# Nanobody substitutions against a Gulosibacter cupin

The target is a cupin 2 conserved barrel domain-containing protein from Gulosibacter, possibly represented here by a single domain. The site combines β-strands, which offer both hydrophobic and polar side chains, with neighbouring loops. The binder is a nanobody of 118 residues. All structures and binding outcomes below are computed predictions, and none is an assay measurement.

Target sequence: MGDLGAELAAAAADSGGAIWTLAEDPRDLDANVIRLPAGDRIEPFDGPDLDVLVVVLSGDGVLRTDAEVVTLSEGSAVWLPRCARRGFAAGDRGLAYLTVHRRREPEPLMPRLRER

Starting nanobody: QVQLVESGGGLVQPGGSLRLSCVDSRSLLKYSYPNWYRQAPGKERELVAALRNGGRTEYADSVKGRFTISRDNAKNTVYLQMRDLKPEDTAVYYCNLEFLDTGARAPWGQGTQVTVSS

Here is the predicted structure of the unmutated complex.
């Protein structure tokens, strides 16, 4: 379990990356809190073959898809369908958001022998 | 568009060492889990090393104890330190980024050739 308010409060203002990750076992869902410092961005990329719920926890910014640019603020909730291209840009206050999606099976390291 | 550039490959004798580098020109490394793959001629691309959340590392059995993955977020660079190289390590090596939020992957770069022979 986690306290996302505490994680957000503890993160340095200029920090970026995952500041919290759901670590329960077993689980059917993966979840992360991603932080972008002010002015930072994630350029658009093709999304995975799974749907993602995005919930903005703090700050402001935009989400860019092929179809639209969505203004993000605290409490914004966005559904990203599988494979959708998306990118994020943080505003002047930075941007922190929760992502939730079904658990991807971990990609196994290659087997030592090929099996049929 | 993410663009990954691998370097540091070359010809080395068995038992030798190389350090591969992978530069992420779009500065996405801190939002990603980096991986190294390799592909020998006529074979499928295989995962060799991975960095995971919390600094955990995972390695293919064939390279465990000999290869070390690491990263430098300030330089947007991922490394693969290879020691005690063997002829079966001969392959083109690729880095890849798996984004933290969804596990989506960056497009493949051109790779860097490692050849282990006398």
């Amino acid at each position: 379990m986690g306290d996302l308010g505490a994680e957000l409060a503890a993160a340095a203002a200029d920090s970026g990356g995952a500041i919290w990750t759901l670590a329960e076992d077993p689980r059917d869902l993966d979840a992360n809190v991603i932080r972008l410092p002010a002015g930072d961005r994630i350029e658009p990329f093709d999304g995975p073959d799974l749907d993602v719920l995005v919930v903005v926890l703090s700050g402001d910014g935009v989400l860019r898809t092929d179809a639209e640019v969505v203004t993000l603020s605290e409490g914004s909730a966005v559904w990203l369908p599988r494979c959708a291209r998306r990118g994020f840009a943080a505003g002047d206050r930075g941007l922190a958001y929760l992502t939730v999606h079904r658990r991807r099976e971990p990609e196994p390291l290659m087997p030592r022998l090929r099996e049929r | 568009q993410v663009q990954l550039v691998e370097s540091g490959g070359g010809l080395v004798q068995p038992g030798g060492s190389l350090r591969l580098s992978c530069v992420d020109s779009r500065s996405l490394l801190k939002y990603s889990y980096p991986n190294w793959y390799r592909q020998a001629p006529g074979k499928e691309r295989e995962l060799v090393a991975a960095l995971r959340n919390g600094g955990r590392t995972e390695y293919a059995d064939s390279v465990k104890g000999r290869f070390t993955i690491s990263r430098d977020n300030a330089k947007n660079t991922v490394y693969l330190q290879m020691r005690d190289l063997k002829p079966e390590d001969t392959a083109v090596y690729y880095c890849n980024l798996e984004f933290l939020d969804t596990g989506a992957r960056a497009p493949w770069g051109q790779g860097t050739q490692v050849t282990v022979s006398s």

Numbering runs sequentially along each chain and follows no antibody scheme. Residues belong to the nanobody unless assigned to the target. Each design is made from, and compared with, the best one so far, called the template.

## 1. Position 30

The binder is altered by arginine in place of Lys30, a CDR1 residue that forms a salt bridge with target Asp40. Its predicted grip stays about as it was, and the template is kept. The pose shifts, and the arginine rests against target Gly16 without the bridge, suggesting that this ion pair is dispensable.

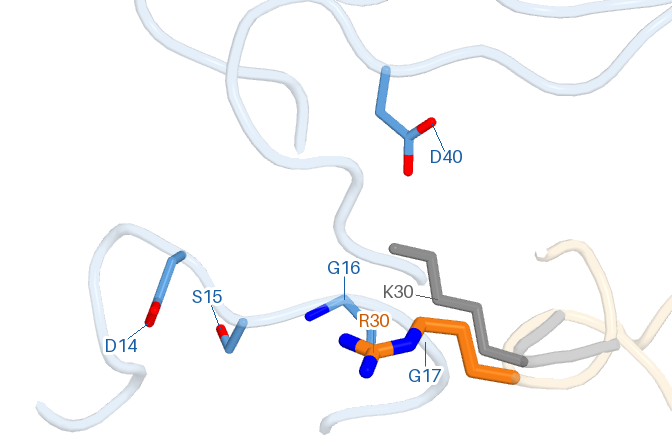
Arginine in place of Lys30 near target Gly16 and Asp40, with the old side chain gray, the new one orange and target residues blue. In every panel, a dashed line is a polar contact in that particular model; the description keeps to bonds found in a majority of the models.

## 2. Position 101

In CDR3, Asp101 makes backbone hydrogen bonds with target Thr99 and His101. Glutamate in its place gives no real change in predicted binding, so the template stands. The longer acid still touches target Thr99 and now hydrogen-bonds to target Tyr97, perhaps offsetting the lost backbone bonds.

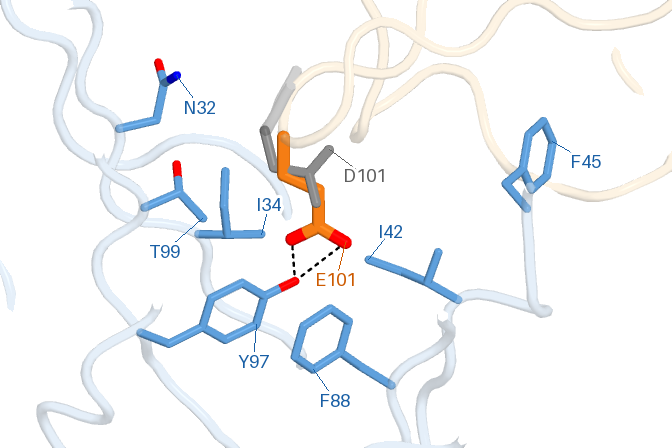
Glutamate in place of Asp101, with target Tyr97 and Thr99.

## 3. Position 98

Glu98 of CDR3 has no stable contact with the target. With asparagine in its place, the binder shows parity in predicted affinity with the template, which is retained. Asparagine finds no partner either, so the charge here probably matters little.

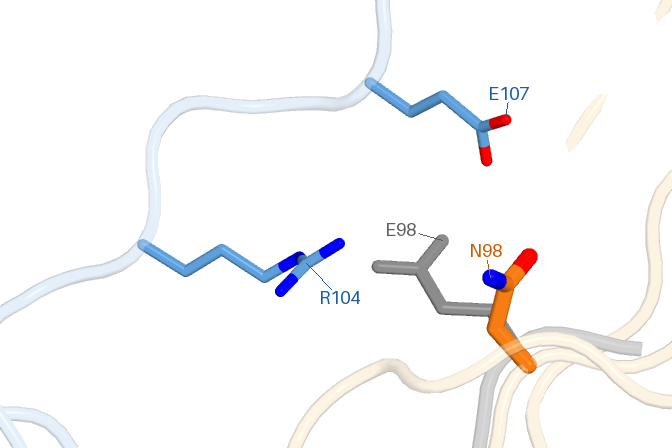
Asparagine in place of Glu98, with target Arg104 and Glu107.

## 4. Position 53

This design has phenylalanine in place of Asn53, a CDR2 residue touching target Thr21. The predicted grip tightens greatly, and the design becomes the template. The ring lies along the target strand from Ala18 through Ile19 and Trp20 to Thr21, while framework Tyr37 gains contact with target Leu109. A broad, flat side chain probably buries surface that the small amide leaves exposed.

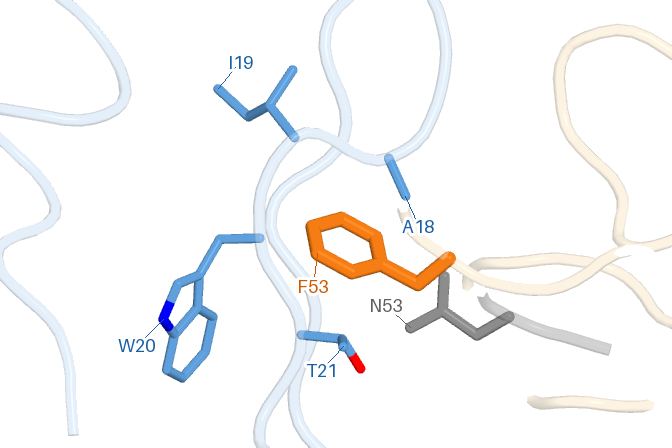
Phenylalanine in place of Asn53, with target Ala18 to Thr21.

## 5. Positions 53 and 105

Isoleucine stands in place of Phe53, which covers target Ala18 to Thr21, and lysine in place of Arg105, which touches target Glu107. The result is a far worse predicted binder, and the template stays. Lysine forms a salt bridge with target Glu107, but isoleucine reaches only target Thr21. Reduced coverage of the strand is the likelier cause, although the two substitutions are not separated.

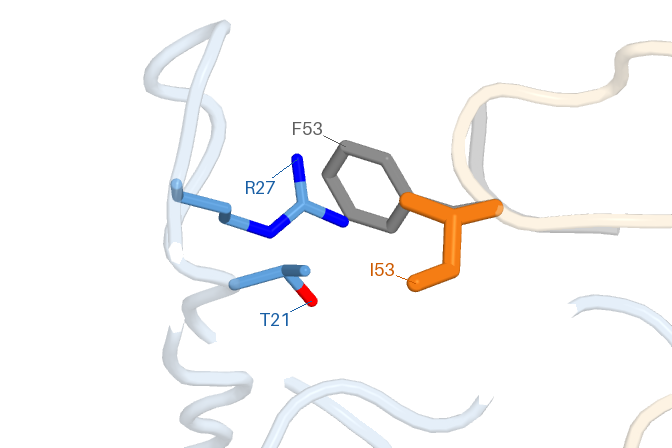
Isoleucine in place of Phe53 near target Thr21 and Arg27, with the old binder laid onto the new pose.

## 6. Positions 30 and 53

Here tyrosine is in place of Lys30, the partner of target Gly16 and Asp40, and aspartate in place of the strand-covering Phe53. Predicted affinity falls far below that of the template, which is kept. The binder cannot be placed reliably, so no contacts can be read. A charge on a largely nonpolar patch is plausibly costly, but tyrosine may contribute.

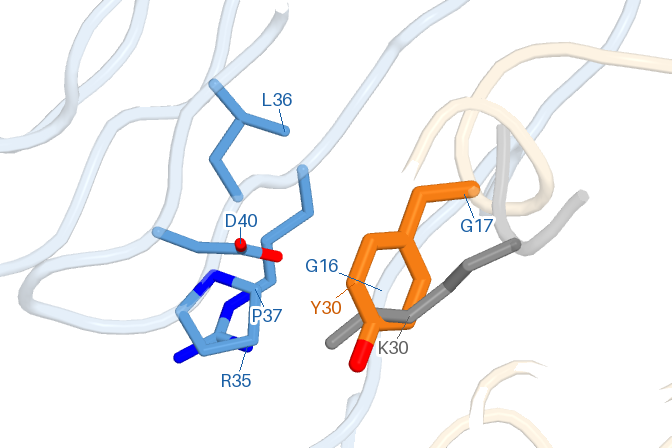
Tyrosine in place of Lys30, with target Gly16, Gly17 and Asp40.

## 7. Positions 30, 100 and 101

The binder takes arginine in place of both Lys30 and Leu100, and tyrosine in place of Asp101. Lys30 pairs with target Asp40, Leu100 touches target Gly17, Ala18 and Ile34, and Asp101 bonds to target Arg86, Thr99 and His101. The predicted grip loosens sharply, and the design is dropped. No dependable pose emerges. Since Arg30 alone is tolerated, suspicion falls on crowding by the bulky CDR3 pair.

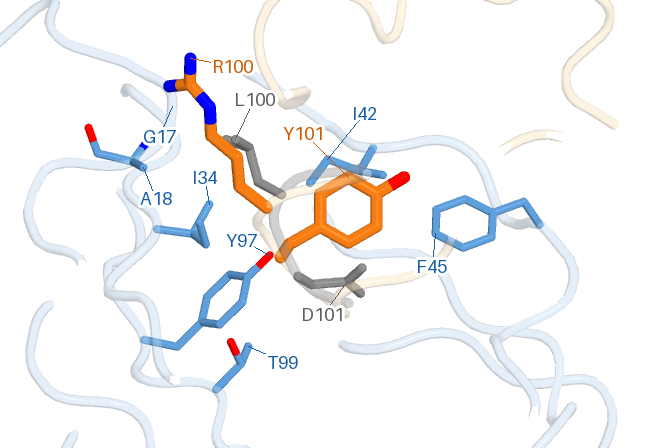
Tyrosine in place of Asp101 and arginine in place of Leu100, with target Ala18, Ile34 and Thr99.

## 8. Positions 99, 102 and 105

Tryptophan is in place of Phe99, glycine in place of Thr102 and proline in place of Arg105. The old residues touch, respectively, target Phe45, target Pro48 and Val52, and target Glu107. Predicted binding is essentially unchanged, as is the template. In a shifted pose, tryptophan still meets target Phe45, glycine makes a backbone hydrogen bond with target Arg104, and proline grazes that arginine. Tyr33 gains a hydrogen bond to target Asn32 while Asp101 loses its bond to target Thr99, so gains and losses may cancel.

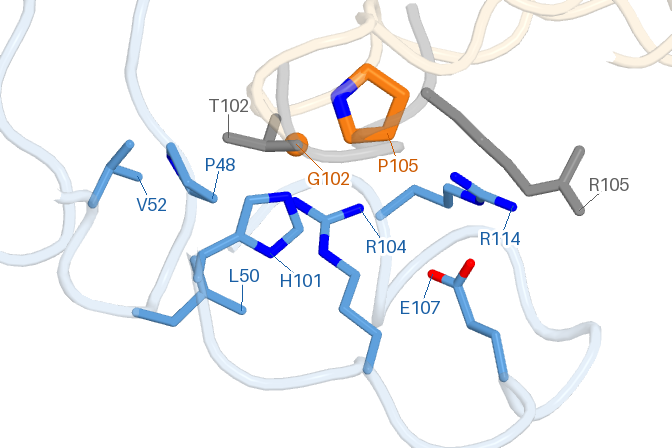
Glycine in place of Thr102 and proline in place of Arg105, with target Pro48, Val52, Arg104 and Glu107.

## 9. Positions 99 and 106

Methionine is in place of Phe99, which rests on target Phe45, and leucine in place of Ala106, which has no lasting contact. The binder shows a large gain in predicted affinity and becomes the template. Both new side chains touch target Phe45. Leu28 also gains contact with target Glu43, and Asp101 engages target Asn32 and Ile34. Two flexible aliphatic chains may enclose the ring better than one aromatic does, though neither can be credited alone.

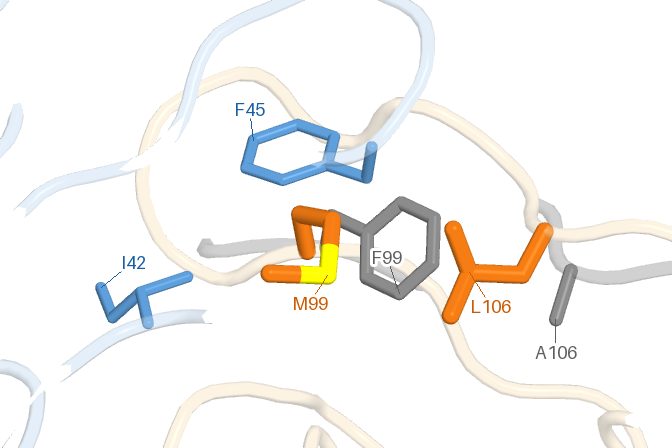
Methionine in place of Phe99 and leucine in place of Ala106, with target Ile42 and Phe45.

## 10. Positions 28, 102 and 106

The binder receives phenylalanine in place of Leu28, tyrosine in place of Thr102 and glycine in place of Leu106. In the target, Leu28 touches Ile42 and Glu43, Thr102 touches Pro48, Val52 and His101, and Leu106 touches Phe45. The predicted grip loosens, and the template holds. Phe28 extends to target Phe45, but glycine loses that contact and tyrosine moves to target Arg104. Asp101 also loses its backbone bonds to target Asn32 and Thr99, suggesting a less well seated CDR3.

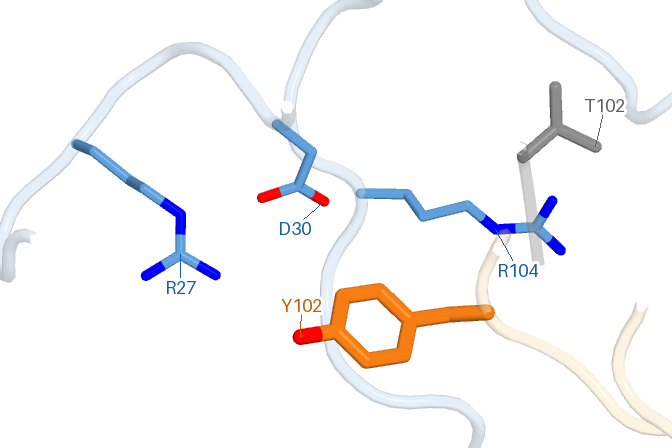
Tyrosine in place of Thr102 near target Arg27, Asp30 and Arg104, with the old binder laid onto the new pose.

## 11. Position 26

Arg26 of CDR1 hydrogen-bonds to the backbone of target Pro44 and lies near the like-charged target Arg85. Tryptophan in its place gives a worse predicted binder, which is not carried forward. The indole leans on target Glu43 without the hydrogen bond. Relief from repulsion apparently does not repay the loss of a long, polar side chain.

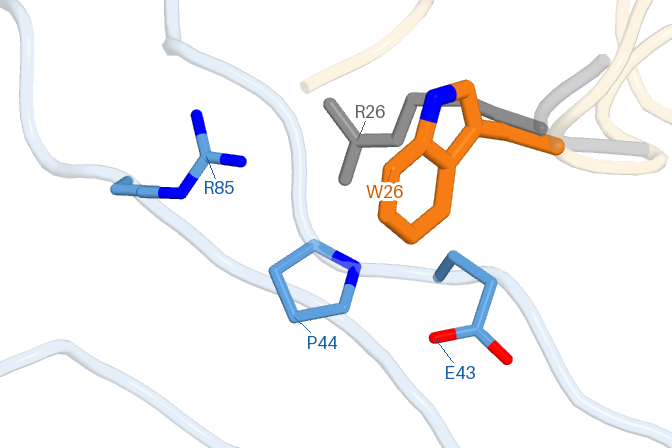
Tryptophan in place of Arg26, with target Glu43, Pro44 and Arg85.

## 12. Positions 53 and 101

Tryptophan is in place of Phe53, beside target Ala18 to Thr21, and valine in place of Asp101, which makes backbone bonds with target Asn32 and Thr99. The binder shows a large loss in predicted affinity, leaving the template unchanged. Its placement is too uncertain to interpret. The indole may be oversized, valine may suit the polar surroundings poorly, or both.

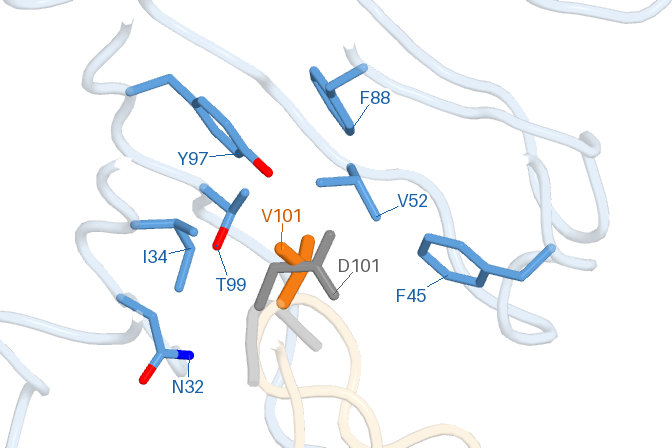
Valine in place of Asp101 near target Asn32, Ile34 and Thr99, with the variant laid onto the earlier design's pose.

## 13. Positions 28, 101 and 105

The binder is altered by isoleucine in place of Leu28 and tyrosine in place of both Asp101 and Arg105. Leu28 touches target Ile42 and Glu43, Asp101 bonds to target Asn32 and Thr99, and Arg105 grazes target Glu107 and Leu109. The predicted grip is much looser, and the template remains. Ile28 and Tyr105 find no steady partners, while Tyr101 lies against target Ala18, Asn32 and Ile34. The pose shifts and Leu106 leaves target Phe45, perhaps because the ring at 101 displaces the loop.

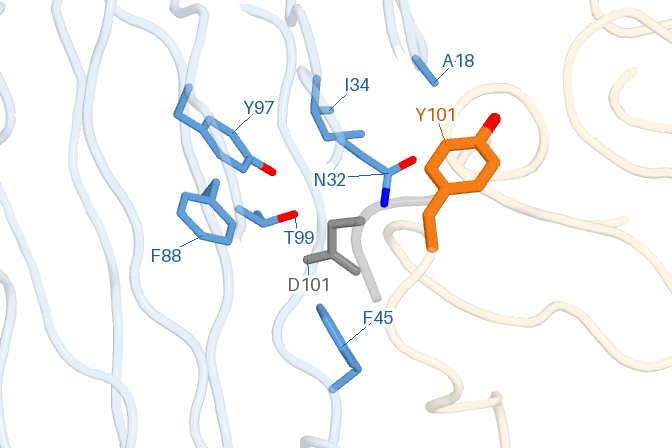
Tyrosine in place of Asp101, with target Ala18, Asn32, Ile34 and Thr99.

## 14. Positions 28 and 31

Methionine is in place of Leu28, next to target Ile42 and Glu43, and glutamine in place of Tyr31. That tyrosine nestles among target Gly16, Gly17, Ile34, Leu36 and Ile42 and hydrogen-bonds to target Asp40. The outcome is a far worse predicted binder, which is set aside. No trustworthy pose is found. Losing so well embedded a ring is the probable cause, though it is not isolated.

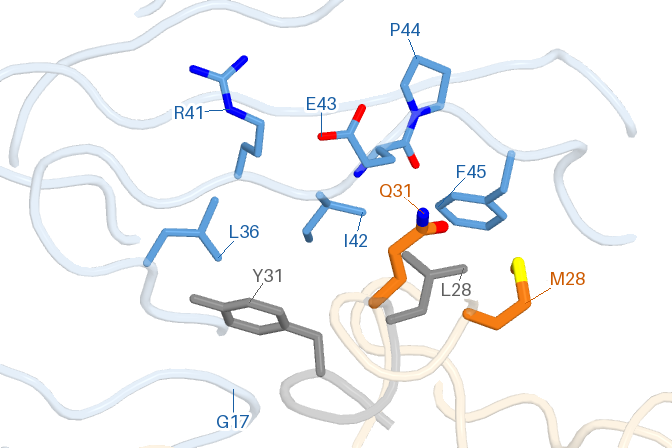
Glutamine in place of Tyr31 and methionine in place of Leu28, with target Gly17, Leu36, Ile42 and Glu43.

## 15. Positions 53, 101 and 103

Asparagine is in place of Phe53, glycine in place of Asp101 and phenylalanine in place of Gly103. In the target, the old residues engage Ala18 to Thr21, Asn32 and Thr99, and Arg104, respectively. Predicted affinity drops steeply, and the template is retained. In a shifted pose, asparagine only brushes target Ala18 and Thr21, glycine makes a backbone bond with target His101, and Phe103 keeps the backbone bond to target Arg104. Undoing the substitution of design 4 probably explains much of the loss.

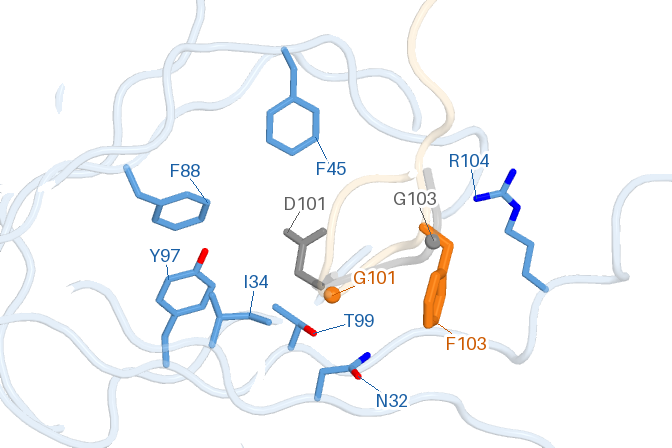
Glycine in place of Asp101 and phenylalanine in place of Gly103, with target Asn32, Thr99 and Arg104.

## 16. Position 33

The binder has phenylalanine in place of Tyr33, a CDR1 residue in faint contact with target Ala18. Its predicted grip loosens greatly, so the template keeps tyrosine. Phenylalanine makes no stable contact, and Asp101 loses its backbone bond to target Asn32. These changes hardly explain so large an effect, but the hydroxyl may help position CDR3.

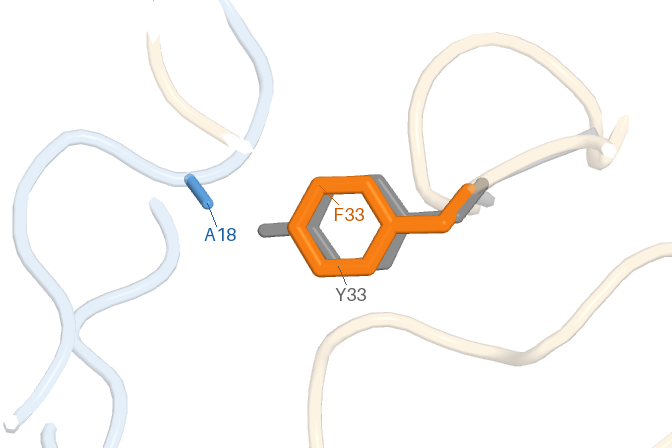
Phenylalanine in place of Tyr33, with target Ala18.

## 17. Positions 31, 33 and 104

Glutamine is in place of the embedded Tyr31, phenylalanine in place of Tyr33, near target Ala18, and isoleucine in place of Ala104, which touches target Phe45 and Pro48. This gives a much worse predicted binder, and the template stands. The pose is different, with Gln31 at target Phe45, Phe33 at target Gly17, and Ile104 at target Pro48, Leu50 and His101. Phe33 alone is already costly, so the other substitutions cannot be judged separately.

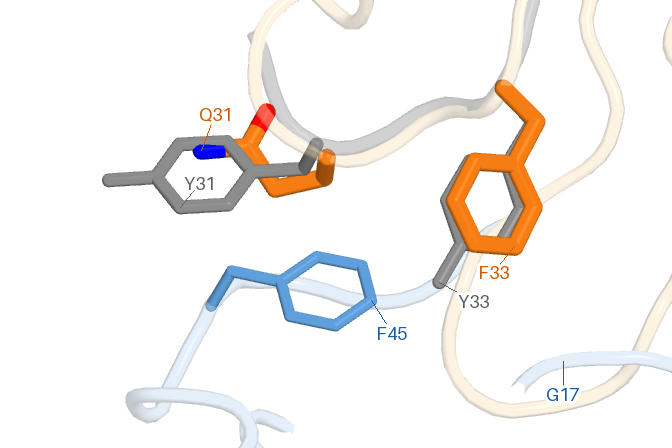
Glutamine in place of Tyr31 and phenylalanine in place of Tyr33 near target Gly17 and Phe45, with the old binder laid onto the new pose.

## 18. Positions 30, 53 and 106

Serine is in place of Lys30, tyrosine in place of Phe53 and arginine in place of Leu106. Their predecessors meet target Asp40, the Ala18 to Thr21 stretch and Phe45, respectively. The binder shows a large loss in predicted affinity and is not adopted. Tyrosine preserves the ring contacts and adds a hydrogen bond to the backbone of target Ile19, and Arg26 gains a salt bridge with target Glu43. Serine, however, loses target Asp40, and Arg106 loses target Phe45. Those losses offer the readier explanation, without clearing tyrosine.

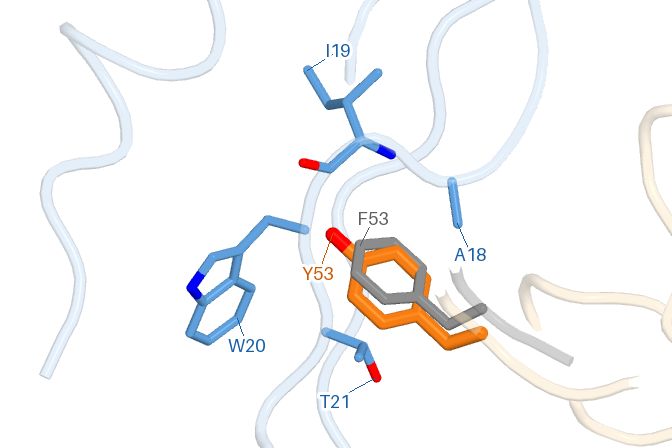
Tyrosine in place of Phe53, with target Ala18 to Thr21.

## 19. Positions 100, 103 and 105

The binder is altered by alanine in place of Leu100 and glutamine in place of both Gly103 and Arg105. Leu100 touches target Gly17 and Ala18 and makes a backbone bond with target Asn32, Gly103 makes one with target Arg104, and Arg105 grazes target Glu107 and Leu109. The predicted grip tightens, and this design becomes the template. Alanine keeps the backbone bond, Gln103 lightly touches target Asp30, Asn32 and His101, and Gln105 has no steady partner. The contacts do not account for the gain, although reduced crowding at 100 is one possibility.

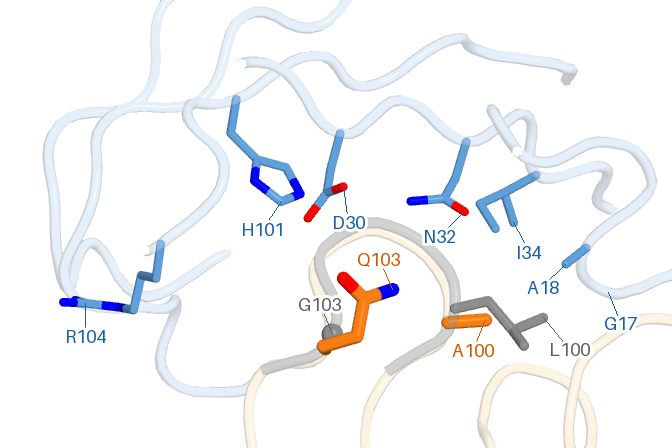
Alanine in place of Leu100 and glutamine in place of Gly103, with target Ala18, Asp30, Asn32 and His101.

## The resulting binder and what the target favors

Design 19 is the best overall, with a confidently modelled interface and far stronger predicted binding than the starting nanobody. It carries Phe53, Met99, Ala100, Gln103, Gln105 and Leu106.

Final nanobody: QVQLVESGGGLVQPGGSLRLSCVDSRSLLKYSYPNWYRQAPGKERELVAALRFGGRTEYADSVKGRFTISRDNAKNTVYLQMRDLKPEDTAVYYCNLEMADTQAQLPWGQGTQVTVSS

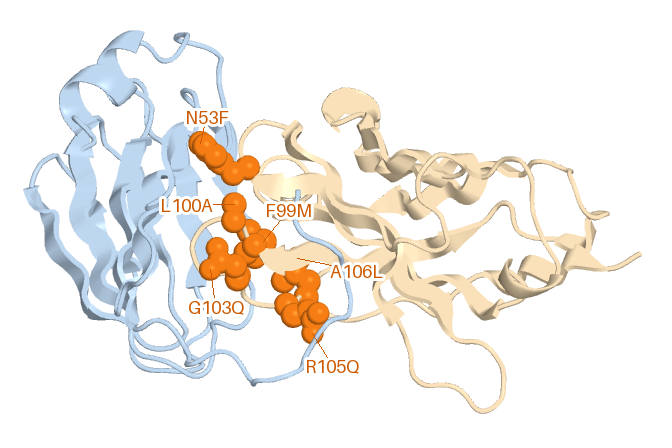
The final complex, with the target pale blue, the binder pale orange and side chains that differ from the start shown as orange spheres.

The predictions favor a binder that covers several nonpolar patches. Phenylalanine at 53, lying along target Ala18 to Thr21, is the one gain traced to a single substitution. Methionine at 99 and leucine at 106 are favored as a pair around target Phe45. In CDR1, Tyr31 fills the space by target Ile34, Leu36 and Ile42 while bonding to target Asp40, and Leu28 sits against target Ile42 and Glu43.

Within CDR3, the predictions favor an acidic residue at 101 and backbone hydrogen bonds to target Asn32 and Thr99. Alanine suffices at 100, and the small Thr102 and Ala104 fit beside target Pro48. Position 98 accepts asparagine, 30 accepts arginine, and 105 does not appear to need a charge.

The clearest things to avoid are removing the hydroxyl of Tyr33 and putting tryptophan in place of Arg26, since each alone weakens predicted binding. Evidence from combined substitutions, which is less direct, also argues against non-aromatic residues or tryptophan at 53, glutamine at 31, tyrosine, valine or glycine at 101, and glycine or arginine at 106.